Design of a minibinder against D,D-heptose 1,7-bisphosphate phosphatase

The binder covered an exposed strand, a neighboring helix and nearby loop and helix residues on D,D-heptose 1,7-bisphosphate phosphatase from a Gammaproteobacteria bacterium. This 70-residue minibinder met that surface mainly with its fourth strand and its helix. All structures were predicted, and every binding outcome was computed from them rather than measured.

Target sequence: MPKLVILGRDGVINERREGGVETAEDWVPIEGSLEAIARLNHAGVLVALASNQPGVGDGRLPVHELNRIHGRLQQALARVGGHVDGIFFCPHSADAGCSCRKPAPGLLRSAALRLSVALDRVPVIGDSACDVGAAQAARARPCLVRTGRGERTLAESPDLGSACRVFADLGEAVEQILAVRPVP

Starting binder: MESLEREVELENGEKVTIKVIKEDDKYKYELEIKSEEDRLIIAYGELPIKDPEEVIEEAVELMNEMRRSR

In silico complex, binder last:
Amino acid sequence: MPKLVILGRDGVINERREGGVETAEDWVPIEGSLEAIARLNHAGVLVALASNQPGVGDGRLPVHELNRIHGRLQQALARVGGHVDGIFFCPHSADAGCSCRKPAPGLLRSAALRLSVALDRVPVIGDSACDVGAAQAARARPCLVRTGRGERTLAESPDLGSACRVFADLGEAVEQILAVRPVP
Amino acid sequence: MESLEREVELENGEKVTIKVIKEDDKYKYELEIKSEEDRLIIAYGELPIKDPEEVIEEAVELMNEMRRSR
């Protein structure tokens, strides 16, 4: 059982929106995802988010509104007995050339540093090729869910199915992660 | 590394410590929010916000939103 799980936000926890989730009202949880996070919390597994939020750098998403979205996510989690332990996001536009935007490993490395967990056994669960790429670059454990863009990701890059574990959704991923017996 | 730390009282009366860390000459903010009951780390890259006090104000609103029930 891992000490930390790192999740993409859009397409894993909440539904994707064309153009991105830009208001708290646009944030809609995927069925079962909040409960899956609560199960990780109950098992003593730290949970961190790692998301690309280019709307901030593009001027479409004020930081205030992003914080409202994160607040709604945490509030919705609290209602099912869950929480996240860290939120790591890249605010840069896609063409900024930064070191944090997935598939670069910067967000994952920041989560590991701040939460004091080595990445080599950490599942990184996303819905797109950039999530798998970031996990590979950080030498973490890439996982793909079919929710969000996941079906499209697999169709466009079939080799990803052999490069990482694939799950129907976050609920299934967490069920399988927690079924693995811990070794001291 | 420069940091700004504040103890802030939320709408519900809870006191939390908010720490903003500035790295290099750019505003790469890390926000660590601690209370008696939980700890939340929010890490930012470079933001269009130039004032660390604005980052703290946004963190307070985030915590108030998290604490509002129904």

Substitutions refer to the binder. Each variant was made from, and compared with, the working design, the best so far.

1. Phenylalanine in place of Glu58, in the helix, was predicted to improve binding and was carried forward. Glutamate had hydrogen-bonded to target His64. Phenylalanine lay against target Val63 and His64 and made a backbone hydrogen bond to target Asn67, while binder Ile49 left Val63. The ring probably suited this partly nonpolar patch better than a carboxylate.

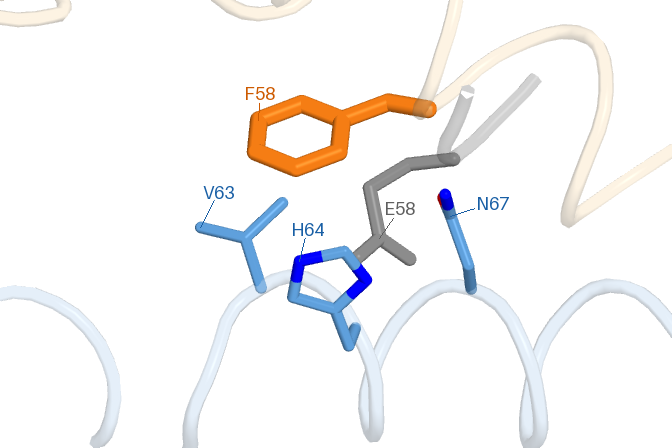
Phenylalanine replacing Glu58 beside target Val63, His64 and Asn67, with the old side chain gray, the new one orange and target residues blue. In every panel, a dashed line is a polar contact in that particular model; some don't hold up in repeat predictions, and the text doesn't count them.

2. Lysine in place of Leu31, in the third strand, with glutamate in place of Phe58, was strongly disfavored by the calculation. The binder could no longer be placed reliably. Leu31 had made no steady target contact, but the starting design had docked with Glu58, so the lysine may have disturbed the binder's own fold.

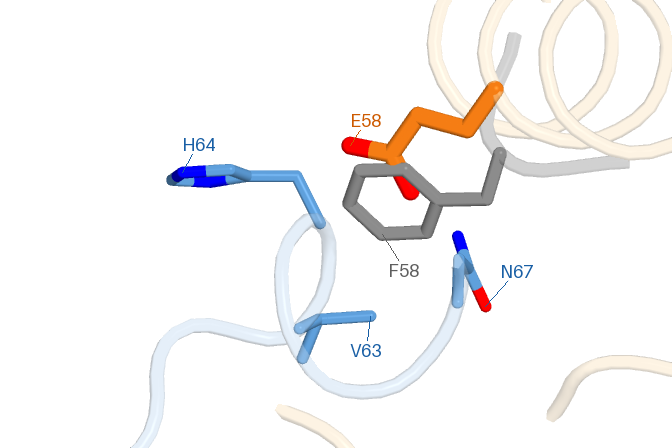
Glutamate replacing Phe58, with target Val63, His64 and Asn67.

3. Tryptophan in place of Glu30 and lysine in place of Tyr44 were together predicted to impair binding. Trp30, in the third strand, still touched target Arg114 but without the salt bridge. Tyr44, in the fourth, had contacted target Val63, Asn67 and Phe89, whereas Lys44 paired its backbone with target Ile87 and Phe89. Binder Ile41 also lost its pairing with target Asp85, suggesting that the strand had slipped.

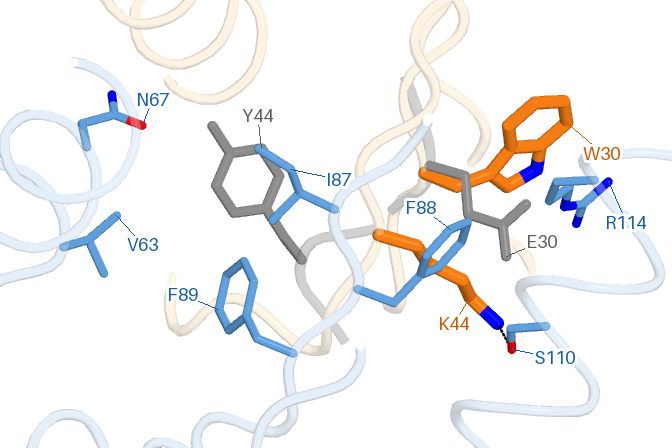
Lys44 and Trp30 with target Val63, Asn67, Ile87, Phe88, Phe89, Ser110 and Arg114.

4. The calculation favored phenylalanine in place of Glu30, combined with aspartate in place of both Gly45 and Glu61. Phe30 rested against target Arg114, whose salt bridge passed to binder Glu23. Asp45, in the fourth strand, engaged target His92, and Asp61, in the helix, kept the hydrogen bonds to target His64 and Asn67. All three were retained, their separate contributions unknown.

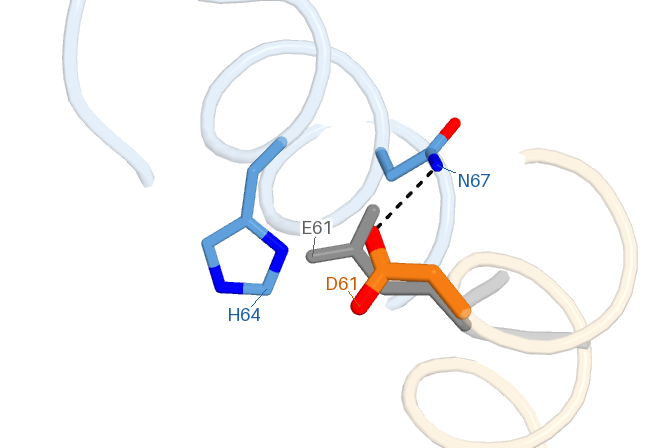
Aspartate replacing Glu61 near target His64 and Asn67.

5. Valine in place of Ile41, with arginine in place of Met66, was predicted to impair binding. Val41 preserved the strand pairing and the packing on target Phe88, Arg114 and Leu115, and Arg66, in the helix, added a hydrogen bond to target Gln74. Binder Asp61 lost its bond to target His64, but with contacts gained as well as lost, the cause was unclear.

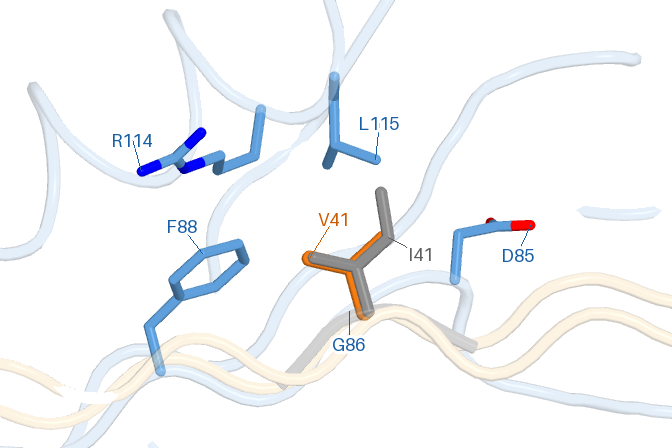
Valine replacing Ile41 among target Asp85, Gly86, Phe88, Arg114 and Leu115.

6. Two helix substitutions, valine in place of Leu62 and lysine in place of Arg68, were disfavored by the calculation. Lys68 kept the backbone bond to target Gln75. Leucine had spanned target Asn67 and His70, but valine reached only Asn67, and binder Phe58 and Asp61 each lost a hydrogen bond. The shorter, branched side chain may have seated the helix less well.

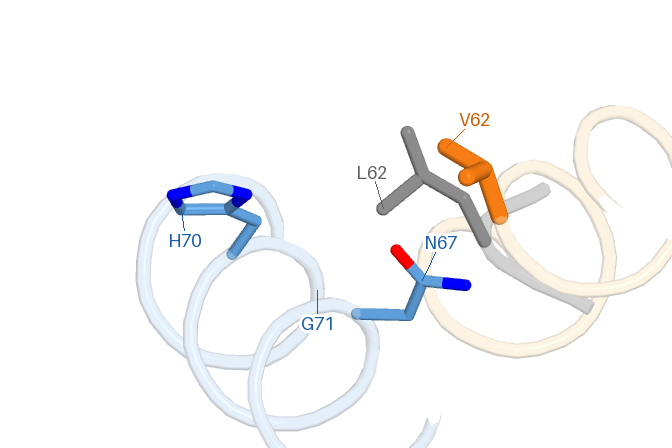
Valine replacing Leu62 opposite target Asn67, His70 and Gly71.

7. Lysine in place of Leu47, in the loop after the fourth strand, was predicted to impair binding. Leucine had covered target Val63, Phe89 and Pro91, while lysine only grazed target His92. Binder Ile41 also came off target Phe88. In this background, nothing appeared to make up for the lost nonpolar packing.

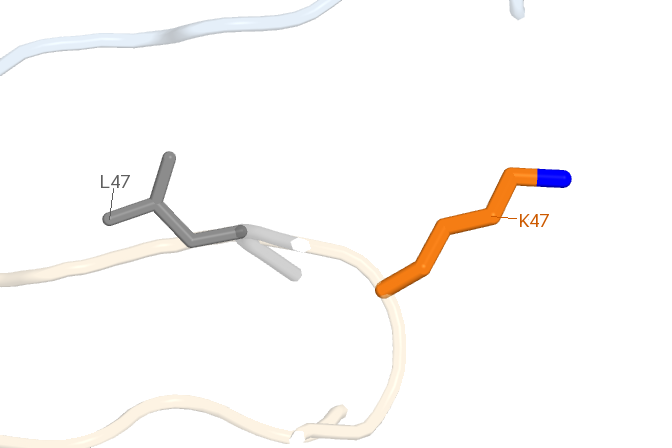
Lysine replacing Leu47, with the old binder laid onto the new pose and no target residue near enough to draw.

8. Glycine in place of Ala43, in the fourth strand, left predicted binding essentially unchanged and was not kept. The alanine's contact with target Phe88 disappeared, while backbone pairing extended from target Ile87 to include Phe89. The two effects may have canceled.

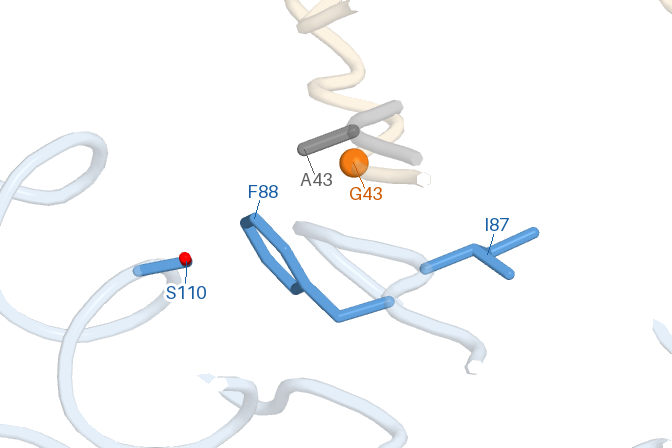
Glycine replacing Ala43 beside target Ile87, Phe88 and Ser110.

9. Arginine in place of Tyr27, together with glycine in place of Ala43, was favored by the calculation, and both entered the working design. Gly43 again paired with target Ile87 and Phe89. Binder Phe30 extended onto target Phe88 and Ser110, and binder Ile21 met target Arg114 as the Glu23 salt bridge lapsed. Since glycine alone had been neutral, the gain seemed to need Arg27, presumably indirectly, as neither residue at that loop position held a target contact.

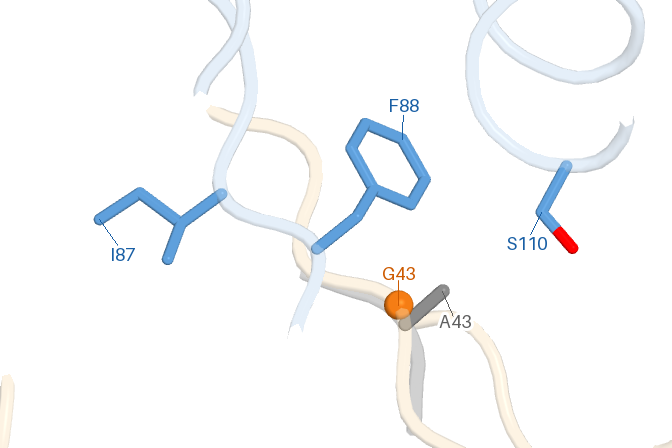
The Ala43 to glycine substitution, with target Ile87, Phe88 and Ser110.

10. Valine in place of Arg39, glycine in place of Leu40 and arginine in place of Tyr44 were predicted to impair binding severely. No dependable arrangement of the complex emerged. Arg39 had been peripheral, but Leu40 had covered target Val84, Gly86 and Ile87, and Tyr44 had lain on target Phe89. Removing both large side chains plausibly undermined the fourth strand, though no single cause was isolated.

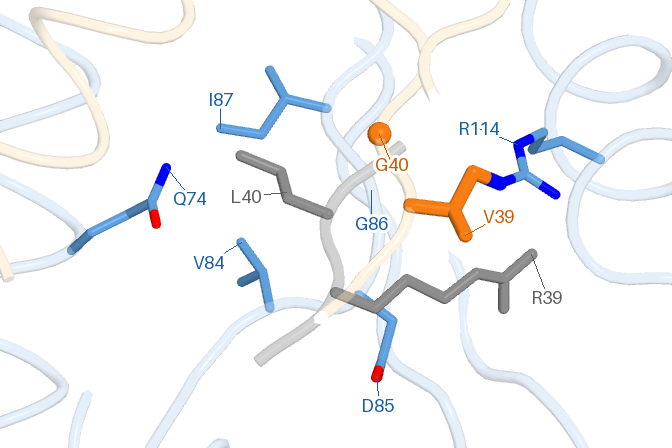
Gly40 and Val39 with target Gln74, Val84, Asp85, Gly86, Ile87 and Arg114.

11. The calculation strongly disfavored lysine in place of Arg39 with glutamine in place of Glu46 and tyrosine in place of Leu62. Lys39 stayed peripheral. Gln46, in the loop, added a hydrogen bond to target His92, and Tyr62 added one to target Gln74 while keeping leucine's contacts. These gains did not explain the result, though tyrosine may have crowded the facing helices.

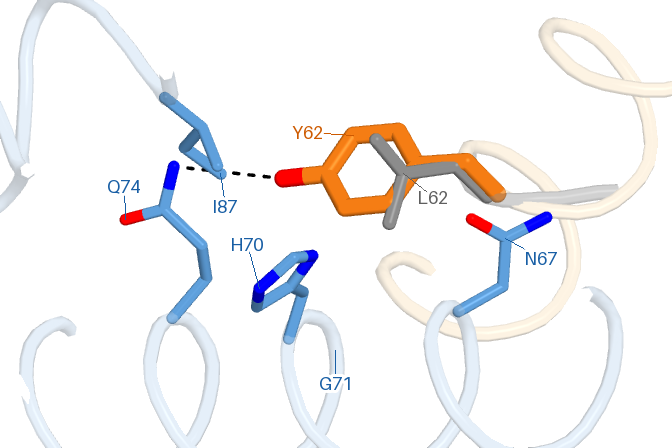
Tyrosine replacing Leu62 near target Asn67, His70, Gly71, Gln74 and Ile87.

12. Methionine in place of Phe30 and threonine in place of Glu46 were predicted to impair binding. Met30 kept target Phe88 and Arg114 but lost Ser110, and Thr46 scarcely reached target His92, which glutamate had lain against. The binder's Glu23 salt bridge returned, but thinner packing at either site may have outweighed it.

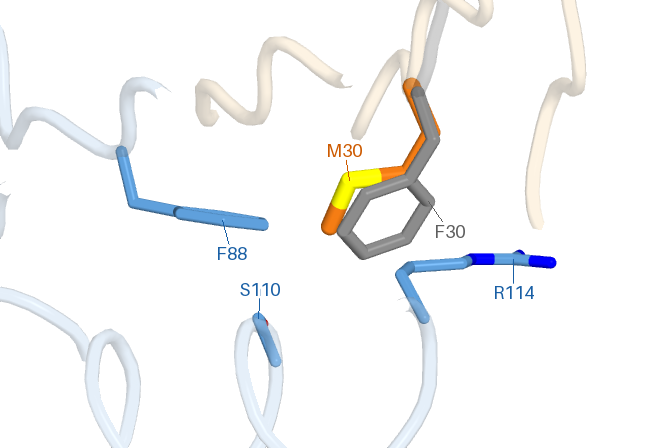
Methionine replacing Phe30 beside target Phe88, Ser110 and Arg114.

13. Glutamine in place of Asp61, with lysine in place of Glu65, was heavily disfavored by the calculation. Gln61 lost the hydrogen bonds to target His64 and Asn67. Glu65 had lain along those residues and target Arg68, whereas lysine only brushed target Gln75. Binder Gly43 also lost its pairing with target Phe89. The acids probably complemented this stretch of target helix, where lysine could be repelled by arginine.

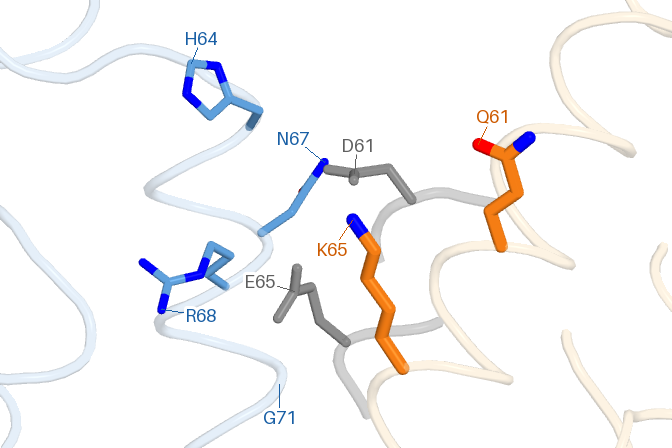
Lys65 and Gln61 with target His64, Asn67, Arg68 and Gly71.

14. Histidine in place of Phe30, lysine in place of Ile41 and valine in place of Leu62 were predicted to impair binding greatly. His30 retained only target Arg114. Lys41 kept the strand pairing and bonded to the Arg114 backbone, but both new residues lost target Phe88. Val62 again fell short of target His70. Uncovering Phe88 and bringing a positive charge beside Arg114 may both have contributed.

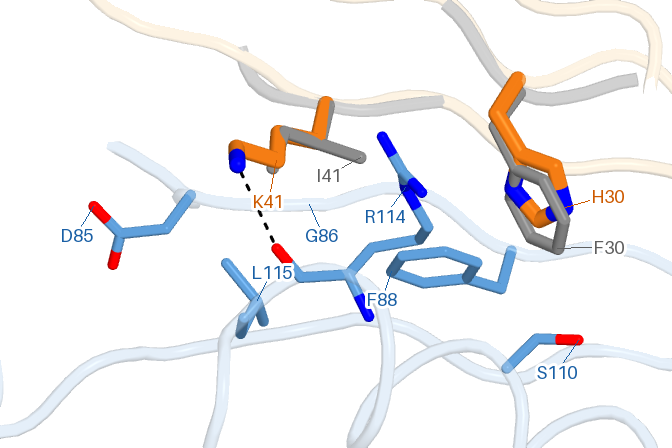
Lys41 and His30 with target Asp85, Gly86, Phe88, Ser110, Arg114 and Leu115.

15. Isoleucine in place of Met66 and glycine in place of Ser69, both in the helix, were favored by the calculation and carried forward. Ile66 met target Gln74 as methionine had, and position 69 remained marginal to target Gln75. Binder Glu23 regained its salt bridge with target Arg114, but the local contacts offered no explanation.

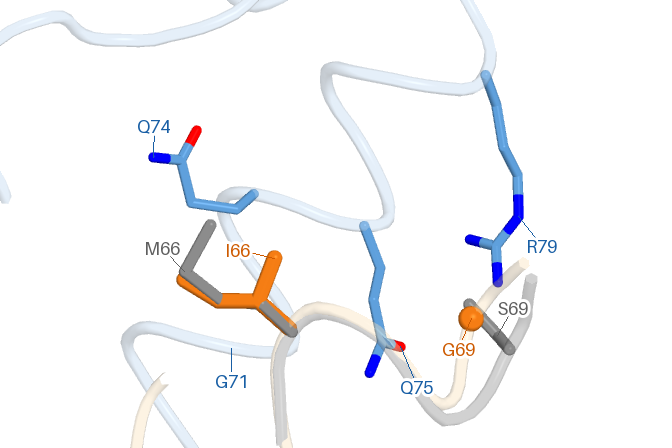
Ile66 and Gly69 with target Gly71, Gln74, Gln75 and Arg79.

16. Lysine in place of Leu47, on this later working design, made no appreciable difference to predicted binding and was not kept. It again gave up target Val63, Phe89 and Pro91. This time binder Pro48 moved from Val63 onto target Val56 and Pro91, perhaps compensating, so the cost of removing leucine seemed to depend on its surroundings.

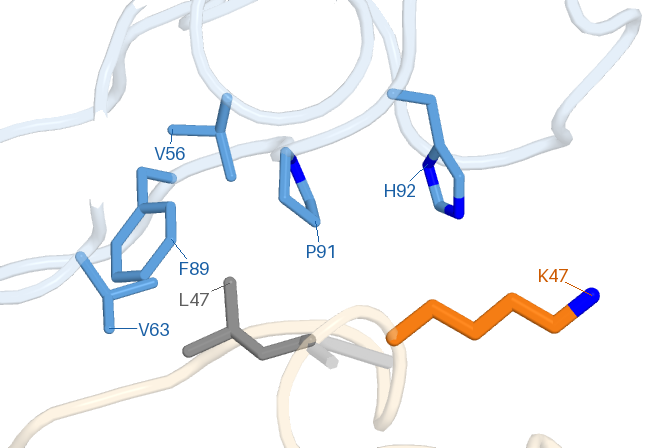
Lysine replacing Leu47, with target Val56, Val63, Phe89, Pro91 and His92.

17. Aspartate in place of Glu32, isoleucine in place of Val55 and lysine in place of Arg68 were predicted to improve binding, and all were kept. Positions 32, in the third strand, and 55, in the helix, had no steady target contact before or after, and position 68 still only skimmed target Gln75. The contacts left the gain unexplained, although better packing within the binder was possible.

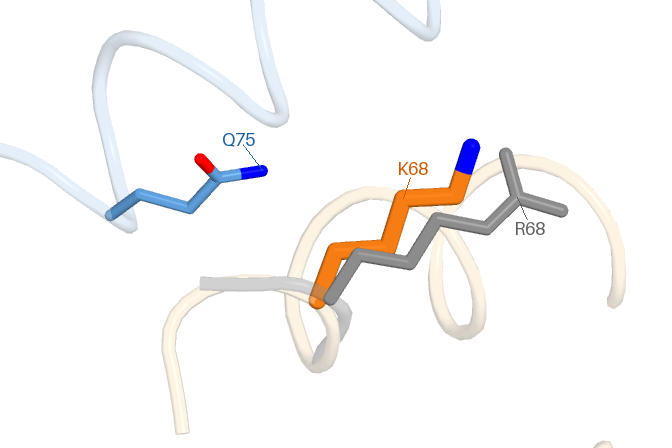
Lysine replacing Arg68 near target Gln75.

That variant was the best overall, with a confidently modelled interface and far better predicted binding than the start.

Final binder: MESLEREVELENGEKVTIKVIKEDDKRKYFLDIKSEEDRLIIGYDELPIKDPEEIIEFAVDLMNEIRKGR

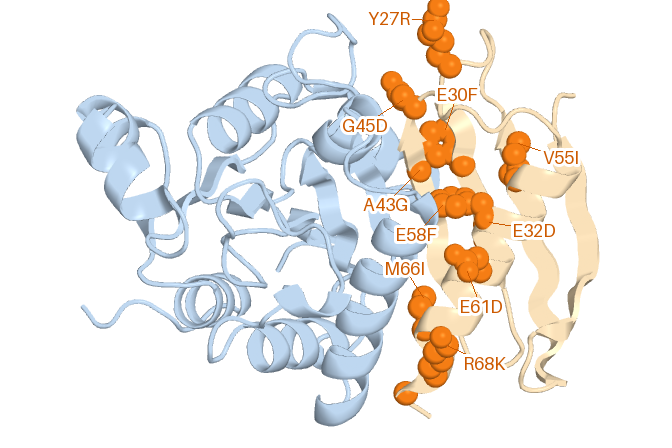
The final complex, with the target pale blue, the binder pale orange and side chains that differ from the start as orange spheres.

The predictions favored a binder strand paired through Ile41 and Gly43 with the backbone of target Asp85, Ile87 and Phe89, and flanked by large, mostly nonpolar side chains. Binder Leu40 and Ile42 covered target Ile87, Tyr44 and Leu47 covered Phe89, and Phe30 and Ile41 covered Phe88 and Arg114. Binder Glu23 supplied Arg114 with a counter-charge, and Asp45 met target His92.

Along the target helix, they favored an aromatic ring at binder position 58 against Val63, acids at 61 and 65 facing His64, Asn67 and Arg68, leucine at 62, and isoleucine at 66 against Gln74. Variants were disfavored when they removed the helix acids, shrank or enlarged Leu62, replaced Leu40, or put positive charges at 31, 41 or 44, although all of this evidence came from combined substitutions. Extra hydrogen bonds alone were a poor guide to predicted binding.